Researcher: The target is the DNA-binding transcriptional regulator ModE from Bacillota: MKSYLPKRFDFRVRVFMEEPDFGKGVAQLLSLTREKGSLSAAYKSMGMAASKAWKILNRAEADLGVKLVERKSGGKQGGGSHLTPEGEDILNRYENFQKEVAEAVKRSFIKNFGNSGES

The starting design is an antibody Fv: VH: EVQLVQSGAEVKKPGASVKVSCKASGYDIDFDYHHWVRQAPGQGLEWIGLIRAFYGVTTYRRKFQGRVTMTADTSTSTVYMELSSLRSEDTAVYYCARSDFDPNSPRRLDYWGQGTLVTVSS VL: DVQVTQSPSSLSASVGDRVTITCRSSQSLLYSNGKNYLSWYLHKPGKAPQLLIYEASSRASGVPDRFSGSGSGTDFTLTISSLQPEDFATYYCQQGYITPRTFGQGTKVEIK

How does it sit?

Modeller: Every structure and binding effect here is computed, not measured. HC and LC mark the binder's heavy and light chains, each numbered sequentially.

HC F31, F54, Y55 and F101 lie against ModE's helices, and HC R52 forms a salt bridge with ModE E95. LC T99 and R101 hold ModE E35.

Researcher: What does HC P103T do?

Modeller: Predicted binding is reduced. This CDR-H3 proline rests against ModE N92, whereas threonine finds no lasting partner and may loosen the loop. A new salt bridge between HC R107 and ModE E88 apparently cannot compensate.

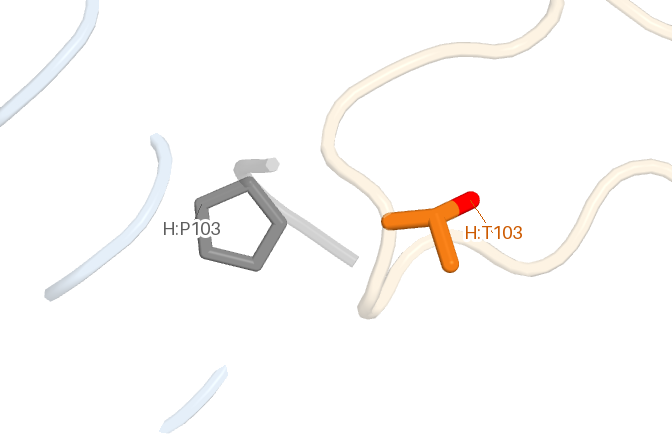
HC P103T, with the old binder overlaid on the new pose: old side chain gray, new orange, and no ModE residue (otherwise blue) close enough to draw. Dashes in these pictures mark polar contacts in a single prediction; the discussion ignores those that don't recur across predictions.

Researcher: And its neighbour, HC D102G?

Modeller: That mutant comes out ahead in the prediction and becomes the current lead. Aspartate has no stable contact, while glycine brushes ModE R34, N92 and E95. Removing a negative charge near E95 may help, even though LC R101 loses its salt bridge to ModE E35.

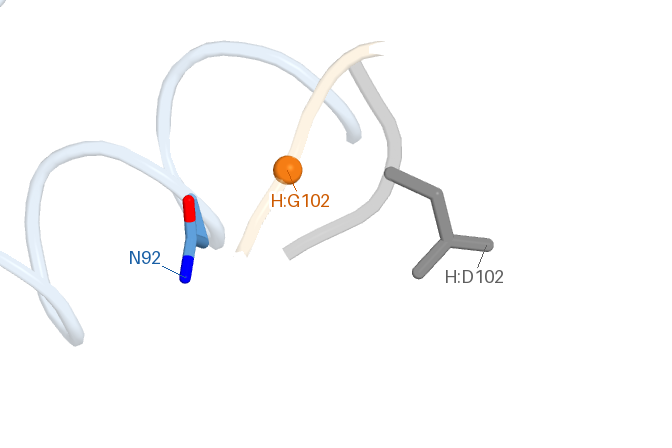
HC D102G beside ModE N92.

Researcher: What about HC Y55L, in CDR-H2?

Modeller: It is expected to be a much weaker binder. Leucine still covers ModE K24, A27 and Q28 and adds a backbone hydrogen bond to Q28, but cannot replace tyrosine's bond to E95. HC Y33, R52 and F54 also lose hydrogen bonds, suggesting that tyrosine helps seat the surrounding residues.

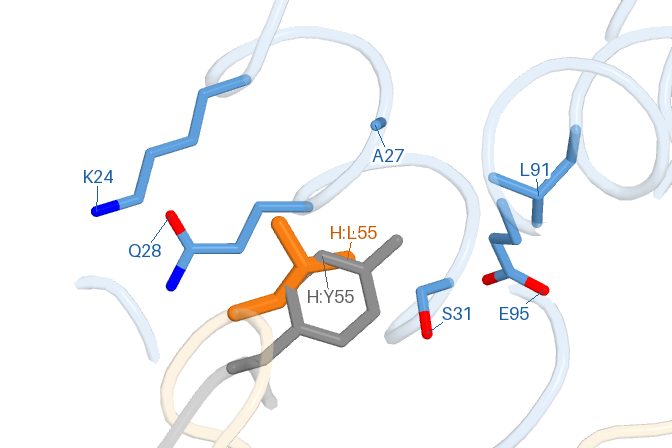
HC Y55L among ModE K24, A27, Q28 and E95.

Researcher: How does LC T99N fare?

Modeller: It comes out far behind in the prediction. This CDR-L3 threonine nestles against ModE E35 and hydrogen-bonds to its backbone; asparagine only grazes it. Threonine's short, branched shape probably allows the close approach that pairs the backbones.

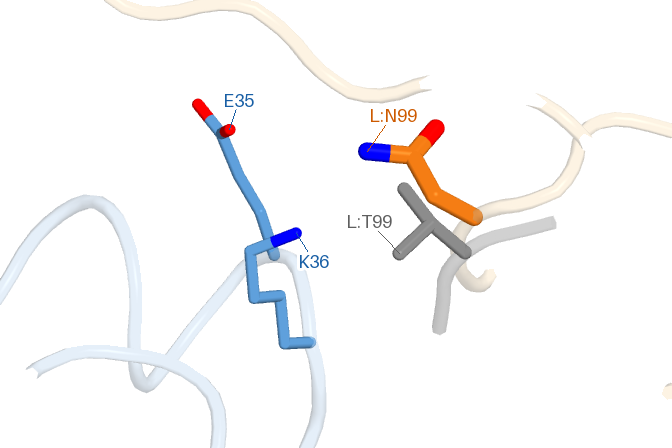
LC T99N with ModE E35 and K36.

Researcher: And LC Y31K, in CDR-L1?

Modeller: The substitution is predicted to diminish binding. Tyrosine leans on ModE H82 and hydrogen-bonds to the backbone of L83. Lysine does neither and merely skims ModE R34, an unpromising partner for another positive charge.

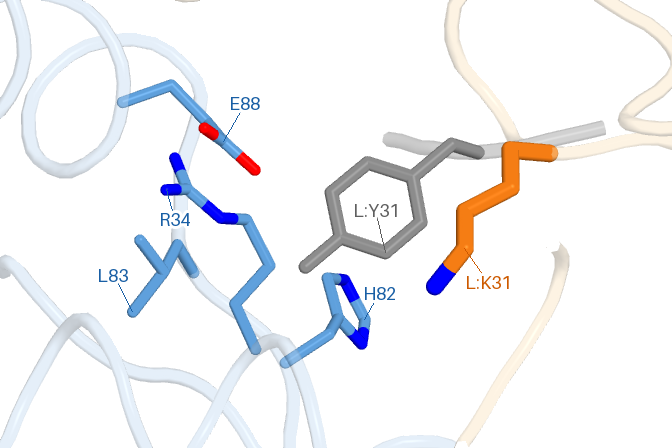
LC Y31K with ModE R34, H82, L83 and E88.

Researcher: What happens with HC S105Q?

Modeller: Predicted binding is essentially unchanged, so serine stays. It makes only glancing contact with ModE R34 from CDR-H3, and the longer glutamine settles on nothing, so little is gained or lost.

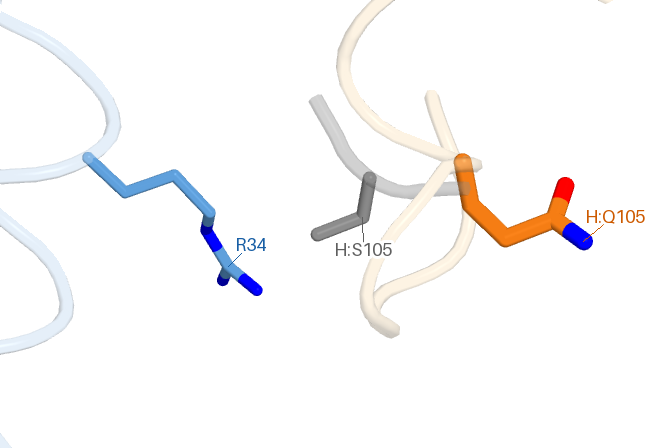
HC S105Q near ModE R34.

Researcher: What about LC S32D?

Modeller: This mutant is expected to be a weaker binder. The CDR-L1 serine hydrogen-bonds to the backbone of ModE L83, while aspartate bonds to H82 instead. A hydroxyl can donate as well as accept hydrogen bonds, and may suit this spot better than a carboxylate.

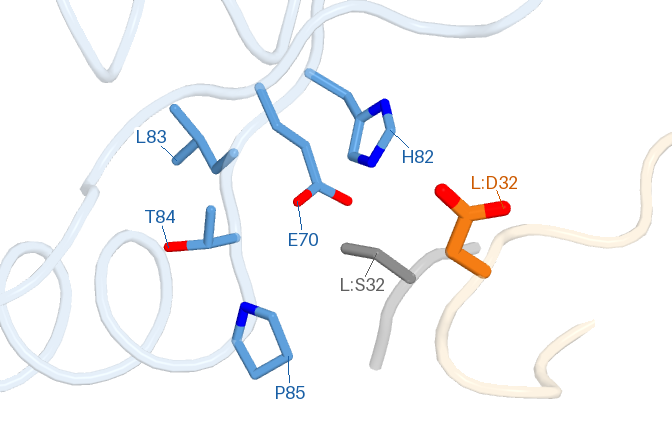
LC S32D among ModE E70, H82 and L83.

Researcher: And HC F31E, in CDR-H1?

Modeller: Predicted binding is sharply reduced. Phenylalanine lies across ModE Q98 and K99. The mutant cannot be placed reliably, so its contacts are unknown, but glutamate is presumably a poor replacement for a flat, nonpolar ring against those long side chains.

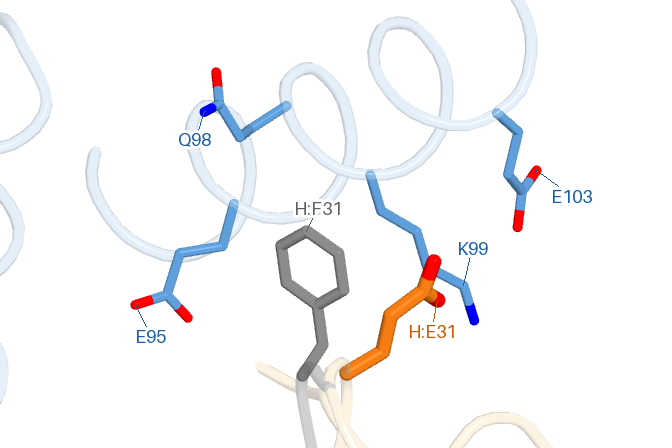
HC F31E overlaid on the earlier design's pose, with ModE E95, Q98, K99 and E103.

Researcher: What does HC P106G do?

Modeller: It is predicted to boost binding greatly and joins HC D102G in the current lead. Proline presses against ModE E35, while glycine has no persistent contact. However, HC L50 now touches E35, HC T59 hydrogen-bonds to it, and HC S105 bonds to ModE R34.

Removing the rigid ring plausibly lets CDR-H3 and its neighbours resettle. That seems to outweigh the losses, which include the bond from HC Y33 to ModE E35 and the packing of HC P103 against ModE N92.

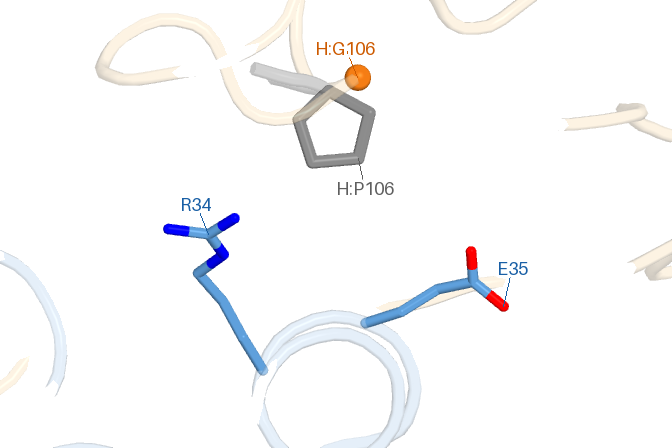
HC P106G with ModE R34 and E35.

Researcher: How about HC A53L?

Modeller: Predicted binding is improved, and the current lead takes this substitution too. Neither residue at this CDR-H2 position keeps contact with ModE, so direct contacts don't explain it. The effect may be indirect: HC Y55 gains packing against ModE S31, while LC Q27 and N33 gain hydrogen bonds to ModE K72 and E88, respectively.

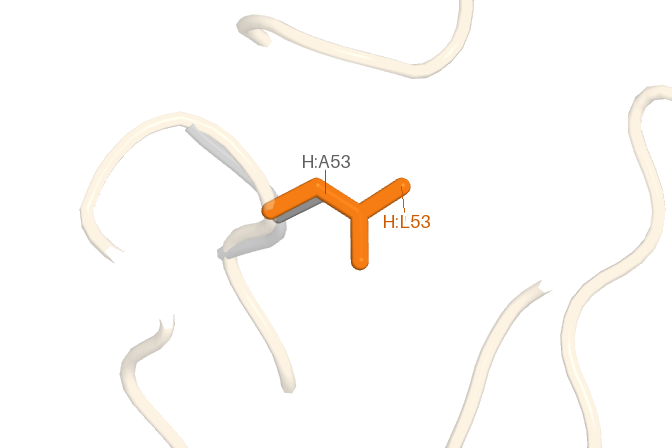
HC A53L, with no ModE residue close enough to draw.

Researcher: And LC L30T?

Modeller: It comes out about level in the prediction, and leucine is retained. Both side chains only brush ModE H82, so this CDR-L1 position probably contributes little.

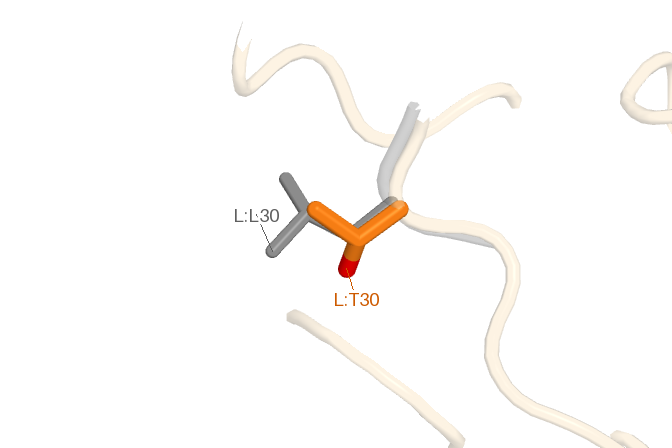
LC L30T, with no ModE residue within drawing range.

Researcher: What does HC Y55W give?

Modeller: This mutant comes out behind in the prediction. Tryptophan keeps much of tyrosine's packing and hydrogen-bonds to ModE Q28 and S31. Like leucine, though, it loses the bond to ModE E95 and costs HC F54 its backbone bond to ModE K24. Tyrosine's shape and hydroxyl seem to matter more than bulk.

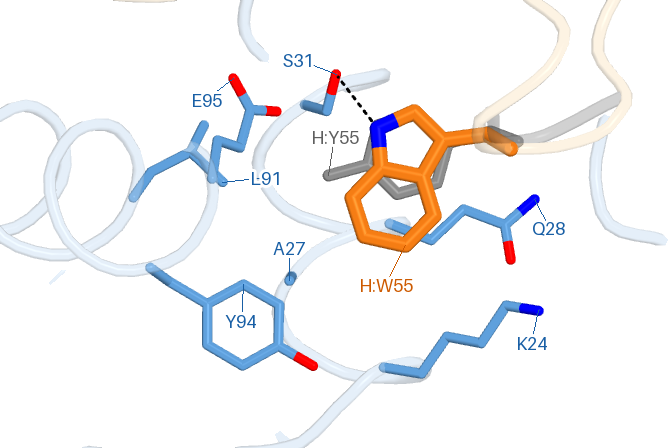
HC Y55W among ModE K24, Q28, S31 and E95.

Researcher: And HC Y33K, in CDR-H1?

Modeller: It is predicted to diminish binding substantially. Tyrosine lightly touches ModE S31, R34 and E35. Lysine forms a salt bridge with E35 but brings positive charge close to R34, and HC T59 and S105 lose their bonds to that pair. Repulsion and disrupted bonding probably outweigh the bridge.

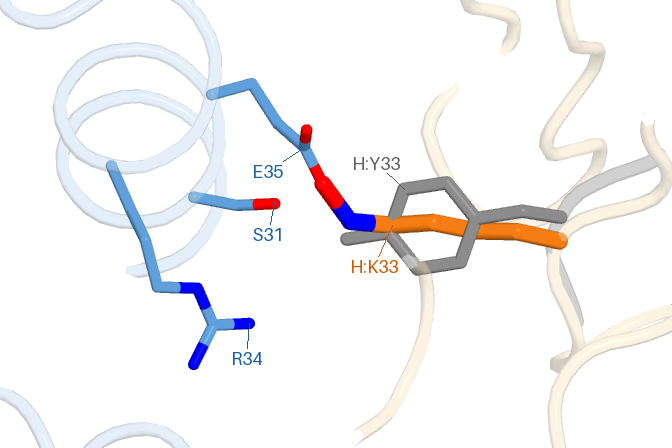
HC Y33K with ModE S31, R34 and E35.

Researcher: What about HC F31Y?

Modeller: Predicted binding is about the same, so phenylalanine remains. Tyrosine keeps the packing against ModE K99, though not Q98. Set beside the glutamate mutant, this suggests that the ring is what counts.

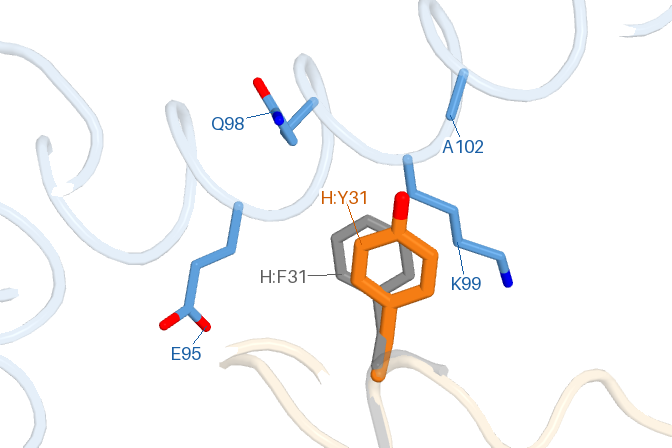
HC F31Y beside ModE Q98, K99 and A102.

Researcher: And HC R52Y, in CDR-H2?

Modeller: A far weaker binder is expected. Arginine hydrogen-bonds to ModE S31 and pairs its charge with E95. Tyrosine offers only a neutral hydrogen bond to E95, probably too little to replace those links.

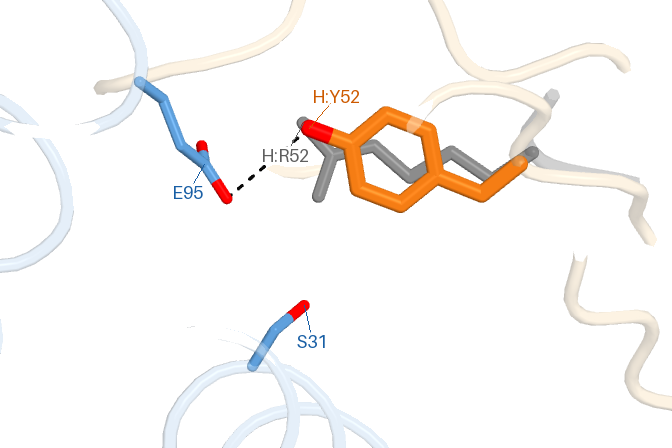
HC R52Y with ModE S31 and E95.

Researcher: Which design is best overall?

Modeller: HC D102G + HC P106G + HC A53L comes out far ahead of the start in the prediction, with a confidently modelled interface. Its sequence is: VH: EVQLVQSGAEVKKPGASVKVSCKASGYDIDFDYHHWVRQAPGQGLEWIGLIRLFYGVTTYRRKFQGRVTMTADTSTSTVYMELSSLRSEDTAVYYCARSDFGPNSGRRLDYWGQGTLVTVSS VL: DVQVTQSPSSLSASVGDRVTITCRSSQSLLYSNGKNYLSWYLHKPGKAPQLLIYEASSRASGVPDRFSGSGSGTDFTLTISSLQPEDFATYYCQQGYITPRTFGQGTKVEIK

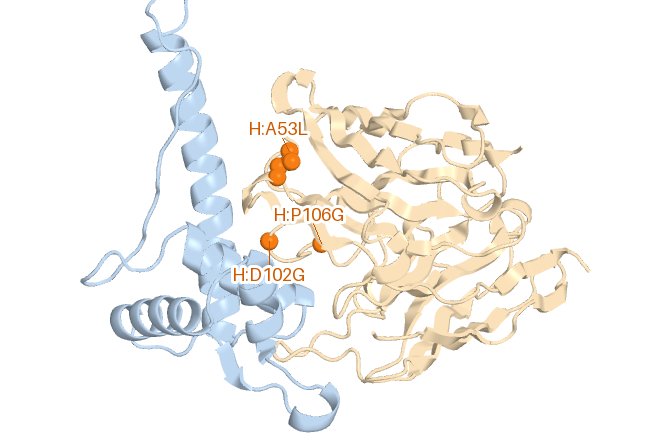
The final complex, with ModE pale blue, the binder pale orange and side chains that differ from the start as orange spheres.

Researcher: So what does ModE want from a binder?

Modeller: Along its helices, the predictions favor an aromatic ring at HC 31 against ModE K99, with arginine at HC 52 and tyrosine at HC 55 engaging ModE E95. HC F54 and F101 add packing, though no mutant tests them. LC Y31 and S32 suit the ModE L83 backbone, and LC T99 suits that of ModE E35.

They also favor glycine at HC 102 and 106 and leucine at HC 53, perhaps through loop positioning, while proline beats threonine at HC 103 in the starting design. They disfavor swapping interface rings or LC S32 for charged side chains, including lysine near ModE R34 even when it can reach E35.